Fitting a nanobody to a strand and helix of PqqD

A protein surface where a strand runs beside a helix poses a mixed chemical problem: a binder must satisfy exposed backbone groups, cover nonpolar side chains and accommodate nearby charges all at once. The site considered here, on coenzyme PQQ synthesis protein D (PqqD) from Actinomycetes, was of this kind, with tyrosines and leucines set among acidic residues.

The target sequence was: MALKLRPGVFDAETEYGIVLLDGDSGEYYDLNGTGALVLRTLMAGGTAGQAAQALTEEYGVSLDDATRDVRDLLADLRSARLVEQ

The starting nanobody was: EVQLVESGGGLVQAGGSLRLSCAASGFPVSKFTMGWYRQAPGKQRVVVASIFTNSLKRYANSVKGRFTISRDNAKNTVYLQMNSLKPEDTAVYYCARFDNETSEEPDSWGQGTQVTVSS

Computed backbone of the complex, before any changes:
Amino acid sequence: MALKLRPGVFDAETEYGIVLLDGDSGEYYDLNGTGALVLRTLMAGGTAGQAAQALTEEYGVSLDDATRDVRDLLADLRSARLVEQ
Amino acid sequence: EVQLVESGGGLVQAGGSLRLSCAASGFPVSKFTMGWYRQAPGKQRVVVASIFTNSLKRYANSVKGRFTISRDNAKNTVYLQMNSLKPEDTAVYYCARFDNETSEEPDSWGQGTQVTVSS
């Protein structure tokens, strides 16, 4: 199942990652290259495992570290109320 | 004991830059959402930027593209790089630590550092 942004949240690609706009609050959020790769993978329907694998391949981090980074980013996105679920 | 000590404020001309520092003790900055708030004369204290425990950063629309929050875990310090400063940015800037469960309201504050932007 693809990760979905909360209704009213919009994403845009930048030179350095992804920007998320919360249209309800007017606040914006910034994700760097690693966070952007994870978000893109999950929004395209990839699993957390596939996002972690993509991180290892592109950034050379261990699979254990990548798995933790994916989990932590999901927690941050939920805490900021940017995603459904 | 949780302590947050801000530094780096001062007087700067419009268009200039400042970098604020928040030295933390009693807890690791890597484990908490950290933020910068500001309070202009006669106004309520409002959030300017937050940095979550991983790579996510949040910014108020009024500072879009001009301010950058960051942290150095080895120095246990959070920074606010402020570029293209405007007179409207004049305020006391406060470092804050957020409650880990909600990341919506700070549970600890520094004493603040004054930033004054002249035209």

All structures were computed rather than measured, and every reported effect rested on a structure prediction model's score for the interface. Numbering ran sequentially along each chain, without an antibody scheme.

Initially, the backbones of binder Lys57 and Tyr59 paired with target strand residues Asp30 and Tyr28. Binder Phe52 and Leu56, also in CDR2, spanned the strand and helix, while CDR3 reached target Ser79 and Arg81. Each mutant was made from the best design so far, called the template.

The mutant Leu56Met + Ser103Ala was superior by the score and became the template. Methionine lay against the same target residues as leucine: Tyr29, Leu31, Asp76, Leu77 and Leu82. Alanine gave up serine's hydrogen bond to target Ser79, and binder Asn54 gained contact with target Leu73. The flexible, unbranched methionine may have fitted the largely nonpolar pocket more comfortably, but neither mutation was tested alone.

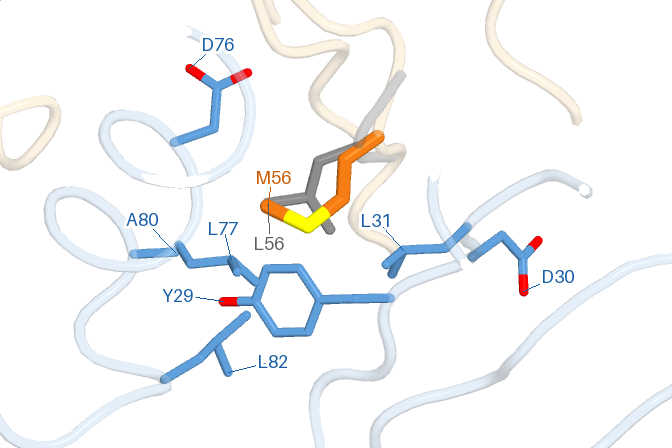
Leu56Met is shown among target Tyr29, Leu31, Asp76, Leu77 and Leu82, with the old side chain gray, the new one orange and the target blue. The close-ups each come from a single predicted structure, whose polar contacts are dashed; the text follows the consensus of the predictions, so the two can differ.

Thr53Pro + Lys57Leu scored about level with the template and was not kept. Proline, which has neither an amide hydrogen nor a hydroxyl, lost threonine's backbone and side-chain hydrogen bonds to target Asp76. Leucine preserved the backbone pairing with target Asp30 and added packing against it. A loss and a gain may have cancelled, or both may have mattered little.

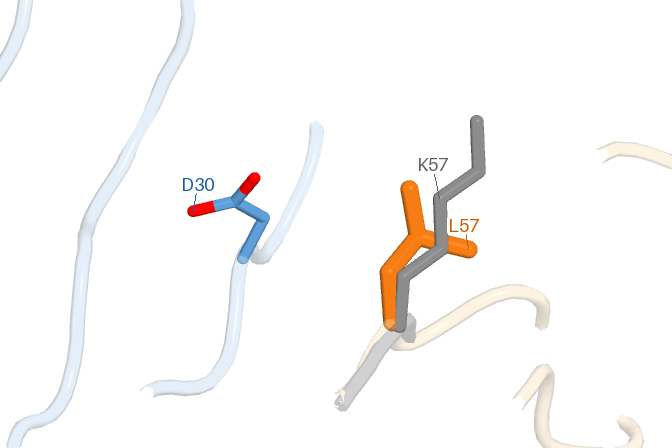
Lys57Leu is shown beside target Asp30.

By the score, Glu104Asp was superior, and it was carried forward. Both acids formed a salt bridge with target Arg81, so the contacts alone did not explain the gain. Being one methylene shorter, aspartate may have held its charge in place with less loss of freedom.

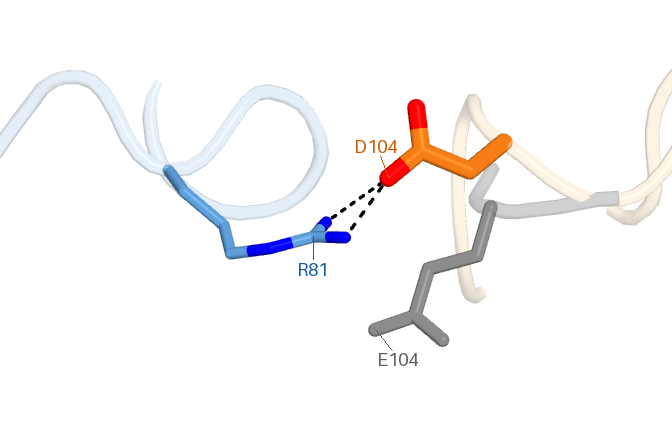
Glu104Asp is shown with target Arg81.

Met56Tyr + Asn100Tyr was far inferior to the template. Methionine had filled the pocket between strand and helix, and asparagine had only grazed target Ser79, but the mutant could not be placed on the target with confidence. A rigid ring may have been too bulky for the pocket, although either tyrosine could have been responsible.

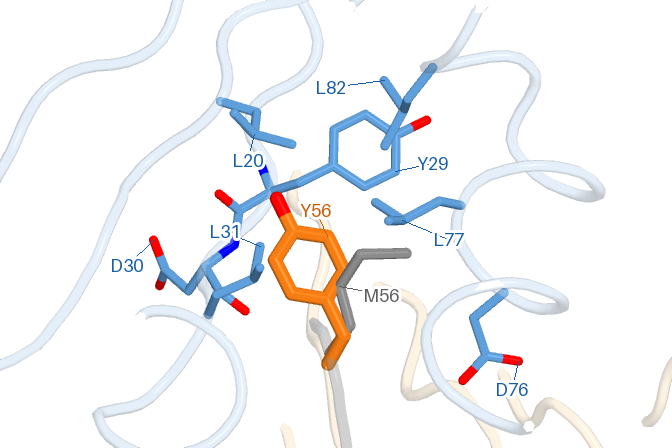
Met56Tyr is overlaid on the template's pose, near target Tyr29, Leu31, Asp76, Leu77 and Leu82.

The score also rated Ser55Ala + Met56Val far inferior. Valine still met target Tyr29, Leu31 and Asp76 but no longer reached Leu77 or Leu82. Alanine brushed a wider stretch of the target than serine had, without settling against it, and binder Asn54 lost its contacts with target Asp69 and Leu73. An underfilled pocket was a plausible cause, though alanine may have contributed.

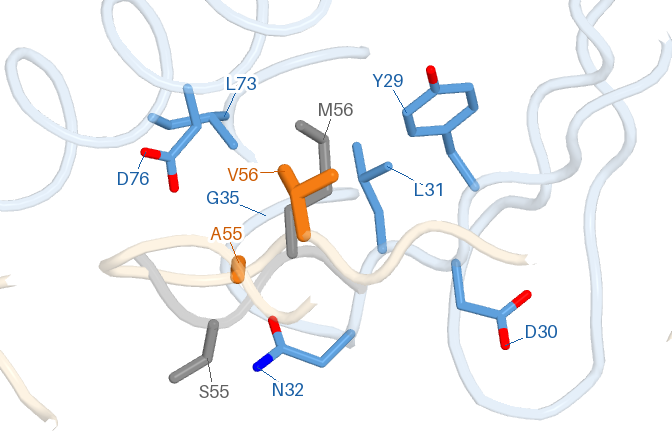
Ser55Ala + Met56Val is shown with target Tyr29, Asp30, Leu31, Leu73 and Asp76.

Asn54Ser + Lys57Leu proved superior and supplied the next template. Serine exchanged asparagine's hydrogen bond to the backbone of target Asp69 for one to Asp76, so that both its hydroxyl and its backbone now engaged that acid. Leucine again added packing on target Asp30. A carboxylate is well suited to several donors, but the gain could not be assigned to serine alone.

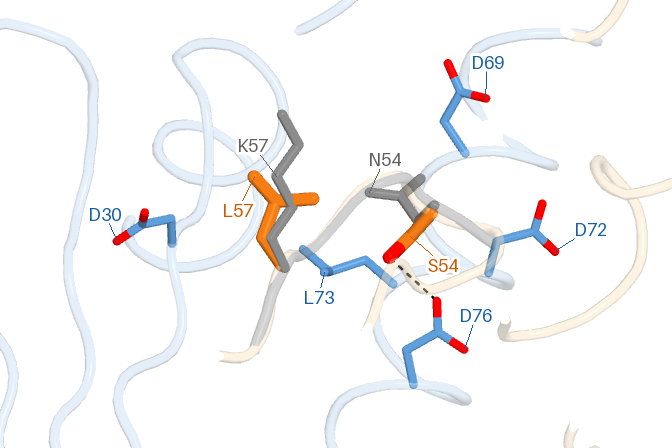
Asn54Ser + Lys57Leu is shown with target Asp30, Asp69, Asp72, Leu73 and Asp76.

Met56Tyr + Ala103Leu gave a far inferior score. In the template, methionine occupied the pocket and alanine rested on target Ser79; for the mutant, no reliable arrangement emerged. The recurrence of this result with a different partner mutation pointed toward the tyrosine.

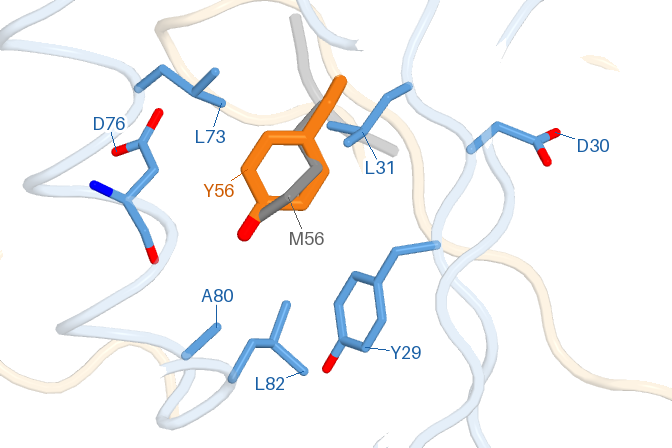
Met56Tyr is shown among target Tyr29, Leu31, Leu73, Asp76 and Leu82.

The mutant Thr53His + Asp104Ser was inferior by the score. Histidine retained the backbone hydrogen bond to target Asp76 and leaned on Asp72, but lost the bond made by threonine's hydroxyl. Serine made no lasting contact in place of the salt bridge to target Arg81. Losing the charge pair was probably costly, although histidine could have shared the blame.

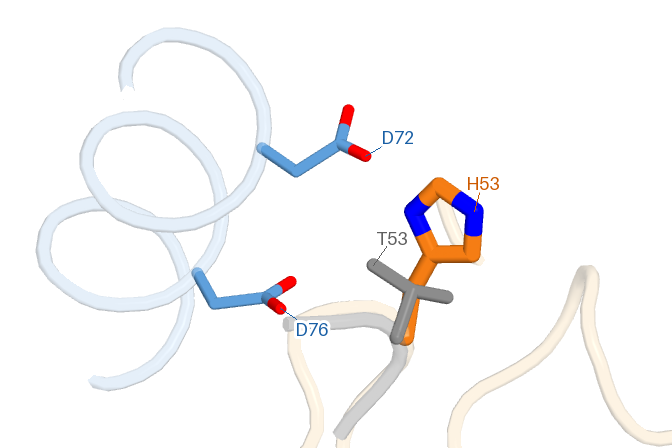
Thr53His is shown beside target Asp72 and Asp76.

Phe52Leu + Ser55Gly was likewise inferior. The phenyl ring had covered target Tyr29, Asp76 and Ala80, whereas leucine reached only Asp76. Glycine, like serine, scarcely met target Asp30. New contacts from binder Ser54 to target Asp76 and from binder Gly65 to target Tyr28 did not make up the difference, which may have reflected lost aromatic packing, a looser loop or both.

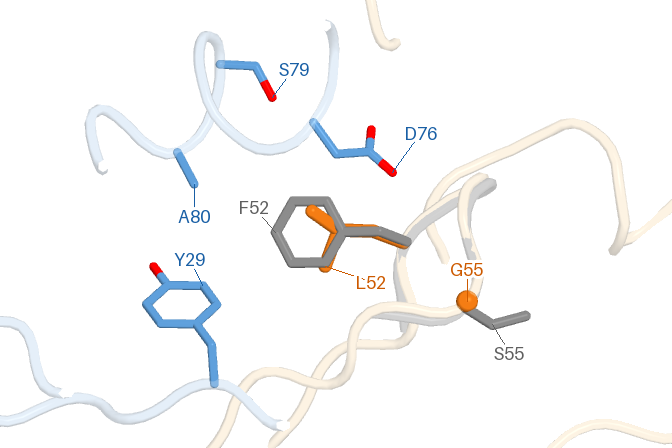
Phe52Leu + Ser55Gly is shown with target Tyr29, Asp76, Ser79 and Ala80.

The single mutation Arg58Val was far inferior by the score. Valine touched target Glu27 and Tyr29, as arginine had, but binder Phe52 lost target Ala80 and binder Thr53 lost its side-chain bond to target Asp76. The long arginine may have helped to seat the whole loop, and its positive charge may have complemented the acidic surface even without a salt bridge.

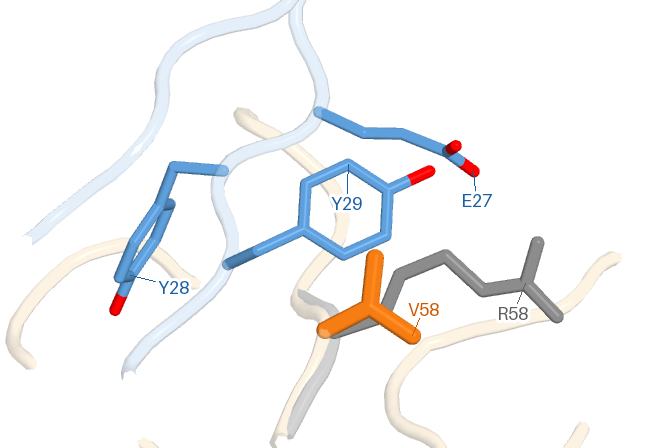
Arg58Val is shown against target Glu27, Tyr28 and Tyr29.

With Thr53Glu + Met56Tyr, the score was again far inferior. The modelled complex was too uncertain to show what replaced threonine's hydrogen bonds or methionine's packing. Glutamate may have been repelled by target Asp72 and Asp76, but binder Tyr56 was common to every mutant that could not be placed.

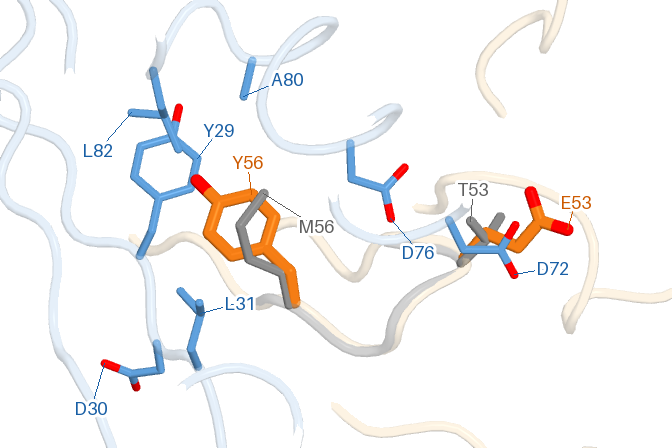
Thr53Glu + Met56Tyr is overlaid on the template's pose, near target Tyr29, Leu31, Asp72, Asp76 and Leu82.

Leu57Arg left the score essentially unchanged, and the template stood. Arginine kept leucine's backbone pairing and packing with target Asp30 and added a salt bridge to it, while binder Gly65 gained a hydrogen bond to target Tyr28. The charge pair perhaps repaid little more than the cost of displacing water and ordering a long side chain.

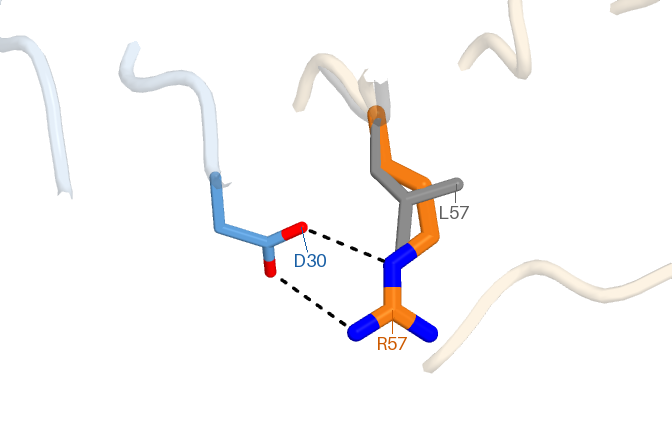
Leu57Arg is shown beside target Asp30.

Phe52His + Ala103Thr was inferior to the template. Histidine, like leucine before it, held target Asp76 but lost Tyr29 and Ala80. Threonine replaced alanine's packing on target Ser79 with a hydrogen bond to its backbone. Binder Met56 also lost target Leu77, and binder Arg58 lost target Glu27. Although neither substitution at position 52 was isolated, together they suggested a need for a large nonpolar ring.

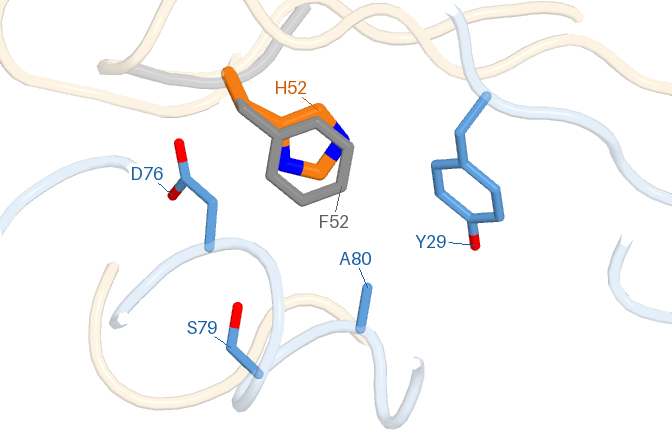
Phe52His is shown with target Tyr29, Asp76, Ser79 and Ala80.

Thr53Val + Glu101His was superior by the score, and both mutations entered the template. Valine, similar in shape to threonine, gave up the hydroxyl's bond to target Asp76, kept the backbone bond and packed against target Asp72. Histidine lightly touched target Ser79, where glutamate had made no stable contact. The hydroxyl was evidently dispensable; the gain may have come from the packing or from removing a negative charge near an acidic site.

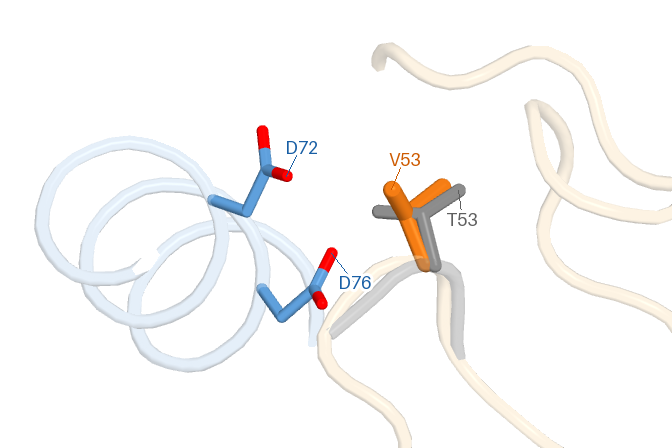
Thr53Val is shown beside target Asp72 and Asp76.

Ser54Ile scored as far inferior. Isoleucine kept the backbone bond to target Asp76 and the packing on Asp72 and Leu73, and even reached Asp69, but it could not replace the hydroxyl's bond to Asp76. Since both asparagine and serine had made side-chain hydrogen bonds here, a bulky hydrocarbon probably left polar target groups poorly satisfied.

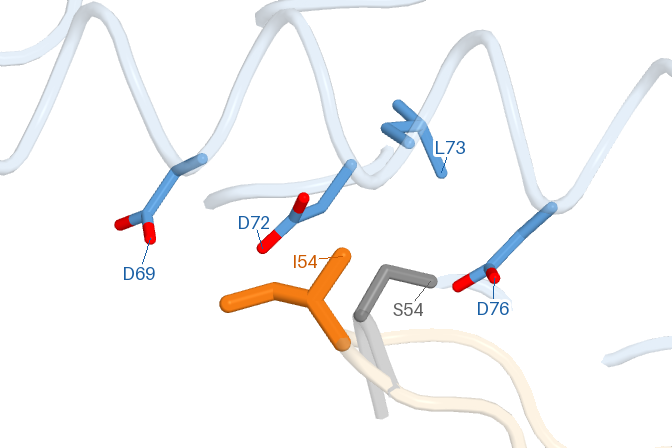
Ser54Ile is shown among target Asp69, Asp72, Leu73 and Asp76.

Val53His was inferior by the score. Both residues packed against target Asp72 and bonded through the backbone to Asp76, so the local contacts offered no explanation. Elsewhere, binder Ser54 gained packing on target Asp76, while binder Ala103 lost a backbone hydrogen bond with target Ser79. The larger ring may have shifted the binder, consistent with the earlier histidine mutant at this position.

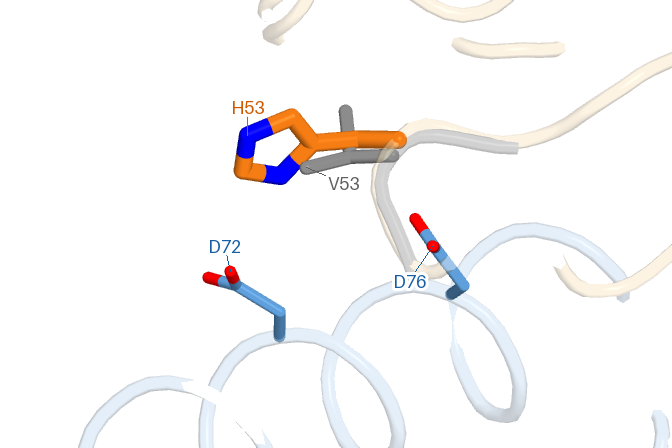
Val53His is shown beside target Asp72 and Asp76.

Leu57Tyr + Tyr59Met was also inferior to the template. Both positions kept their backbone pairing with the strand. The new tyrosine added packing and a hydrogen bond to target Asp30, but methionine lost the packing that the old tyrosine had made on target Tyr28. That aromatic contact may have been worth more than the additions, though the two effects were not separated.

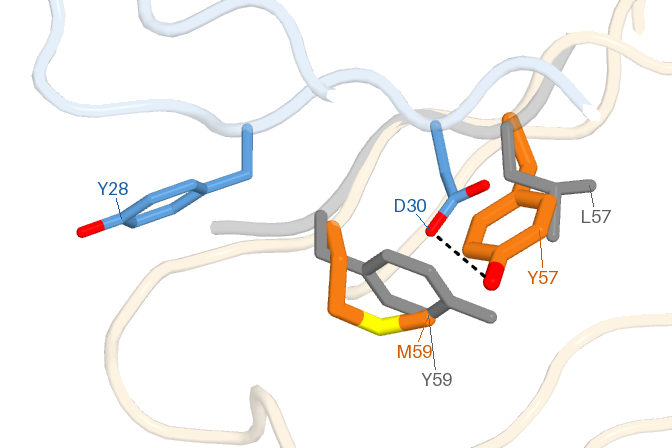
Leu57Tyr + Tyr59Met is shown with target Tyr28 and Asp30.

The best design therefore carried Thr53Val + Asn54Ser + Leu56Met + Lys57Leu + Glu101His + Ser103Ala + Glu104Asp. It was far superior to the starting nanobody by the score, and its interface was predicted with confidence.

Its sequence was: EVQLVESGGGLVQAGGSLRLSCAASGFPVSKFTMGWYRQAPGKQRVVVASIFVSSMLRYANSVKGRFTISRDNAKNTVYLQMNSLKPEDTAVYYCARFDNHTADEPDSWGQGTQVTVSS

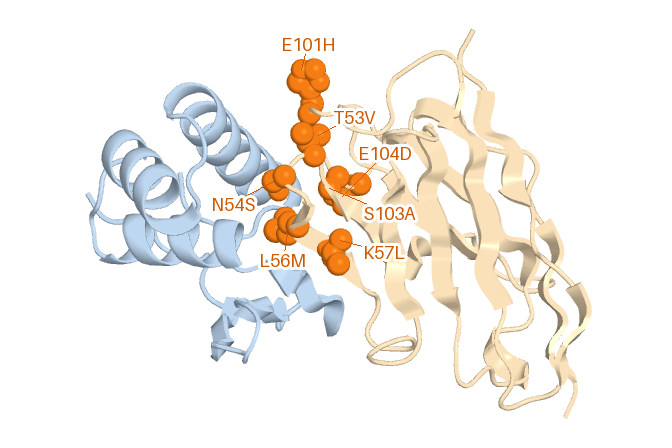
The whole final complex is shown with the target pale blue, the binder pale orange and the side chains that differ from the start as orange spheres.

Overall, the predictions favored a binder whose CDR2 paired with the target strand through the backbone at positions 57 and 59 and placed a flexible nonpolar side chain, Met56, between strand and helix. Around this core they favored aromatic Phe52 and Tyr59 against the target's tyrosines, the long, basic Arg58, a compact residue such as valine at 53, and a small donor, Ser54, facing target Asp76. Binder position 57 accepted leucine or arginine about equally, and in CDR3 the short acid Asp104 was the preferred partner for target Arg81. Single mutations argued against histidine at binder position 53, isoleucine at 54 and valine at 58. Paired mutations argued, less directly, against tyrosine or valine at 56, against replacing Phe52 or Tyr59, and against removing the charge at 104.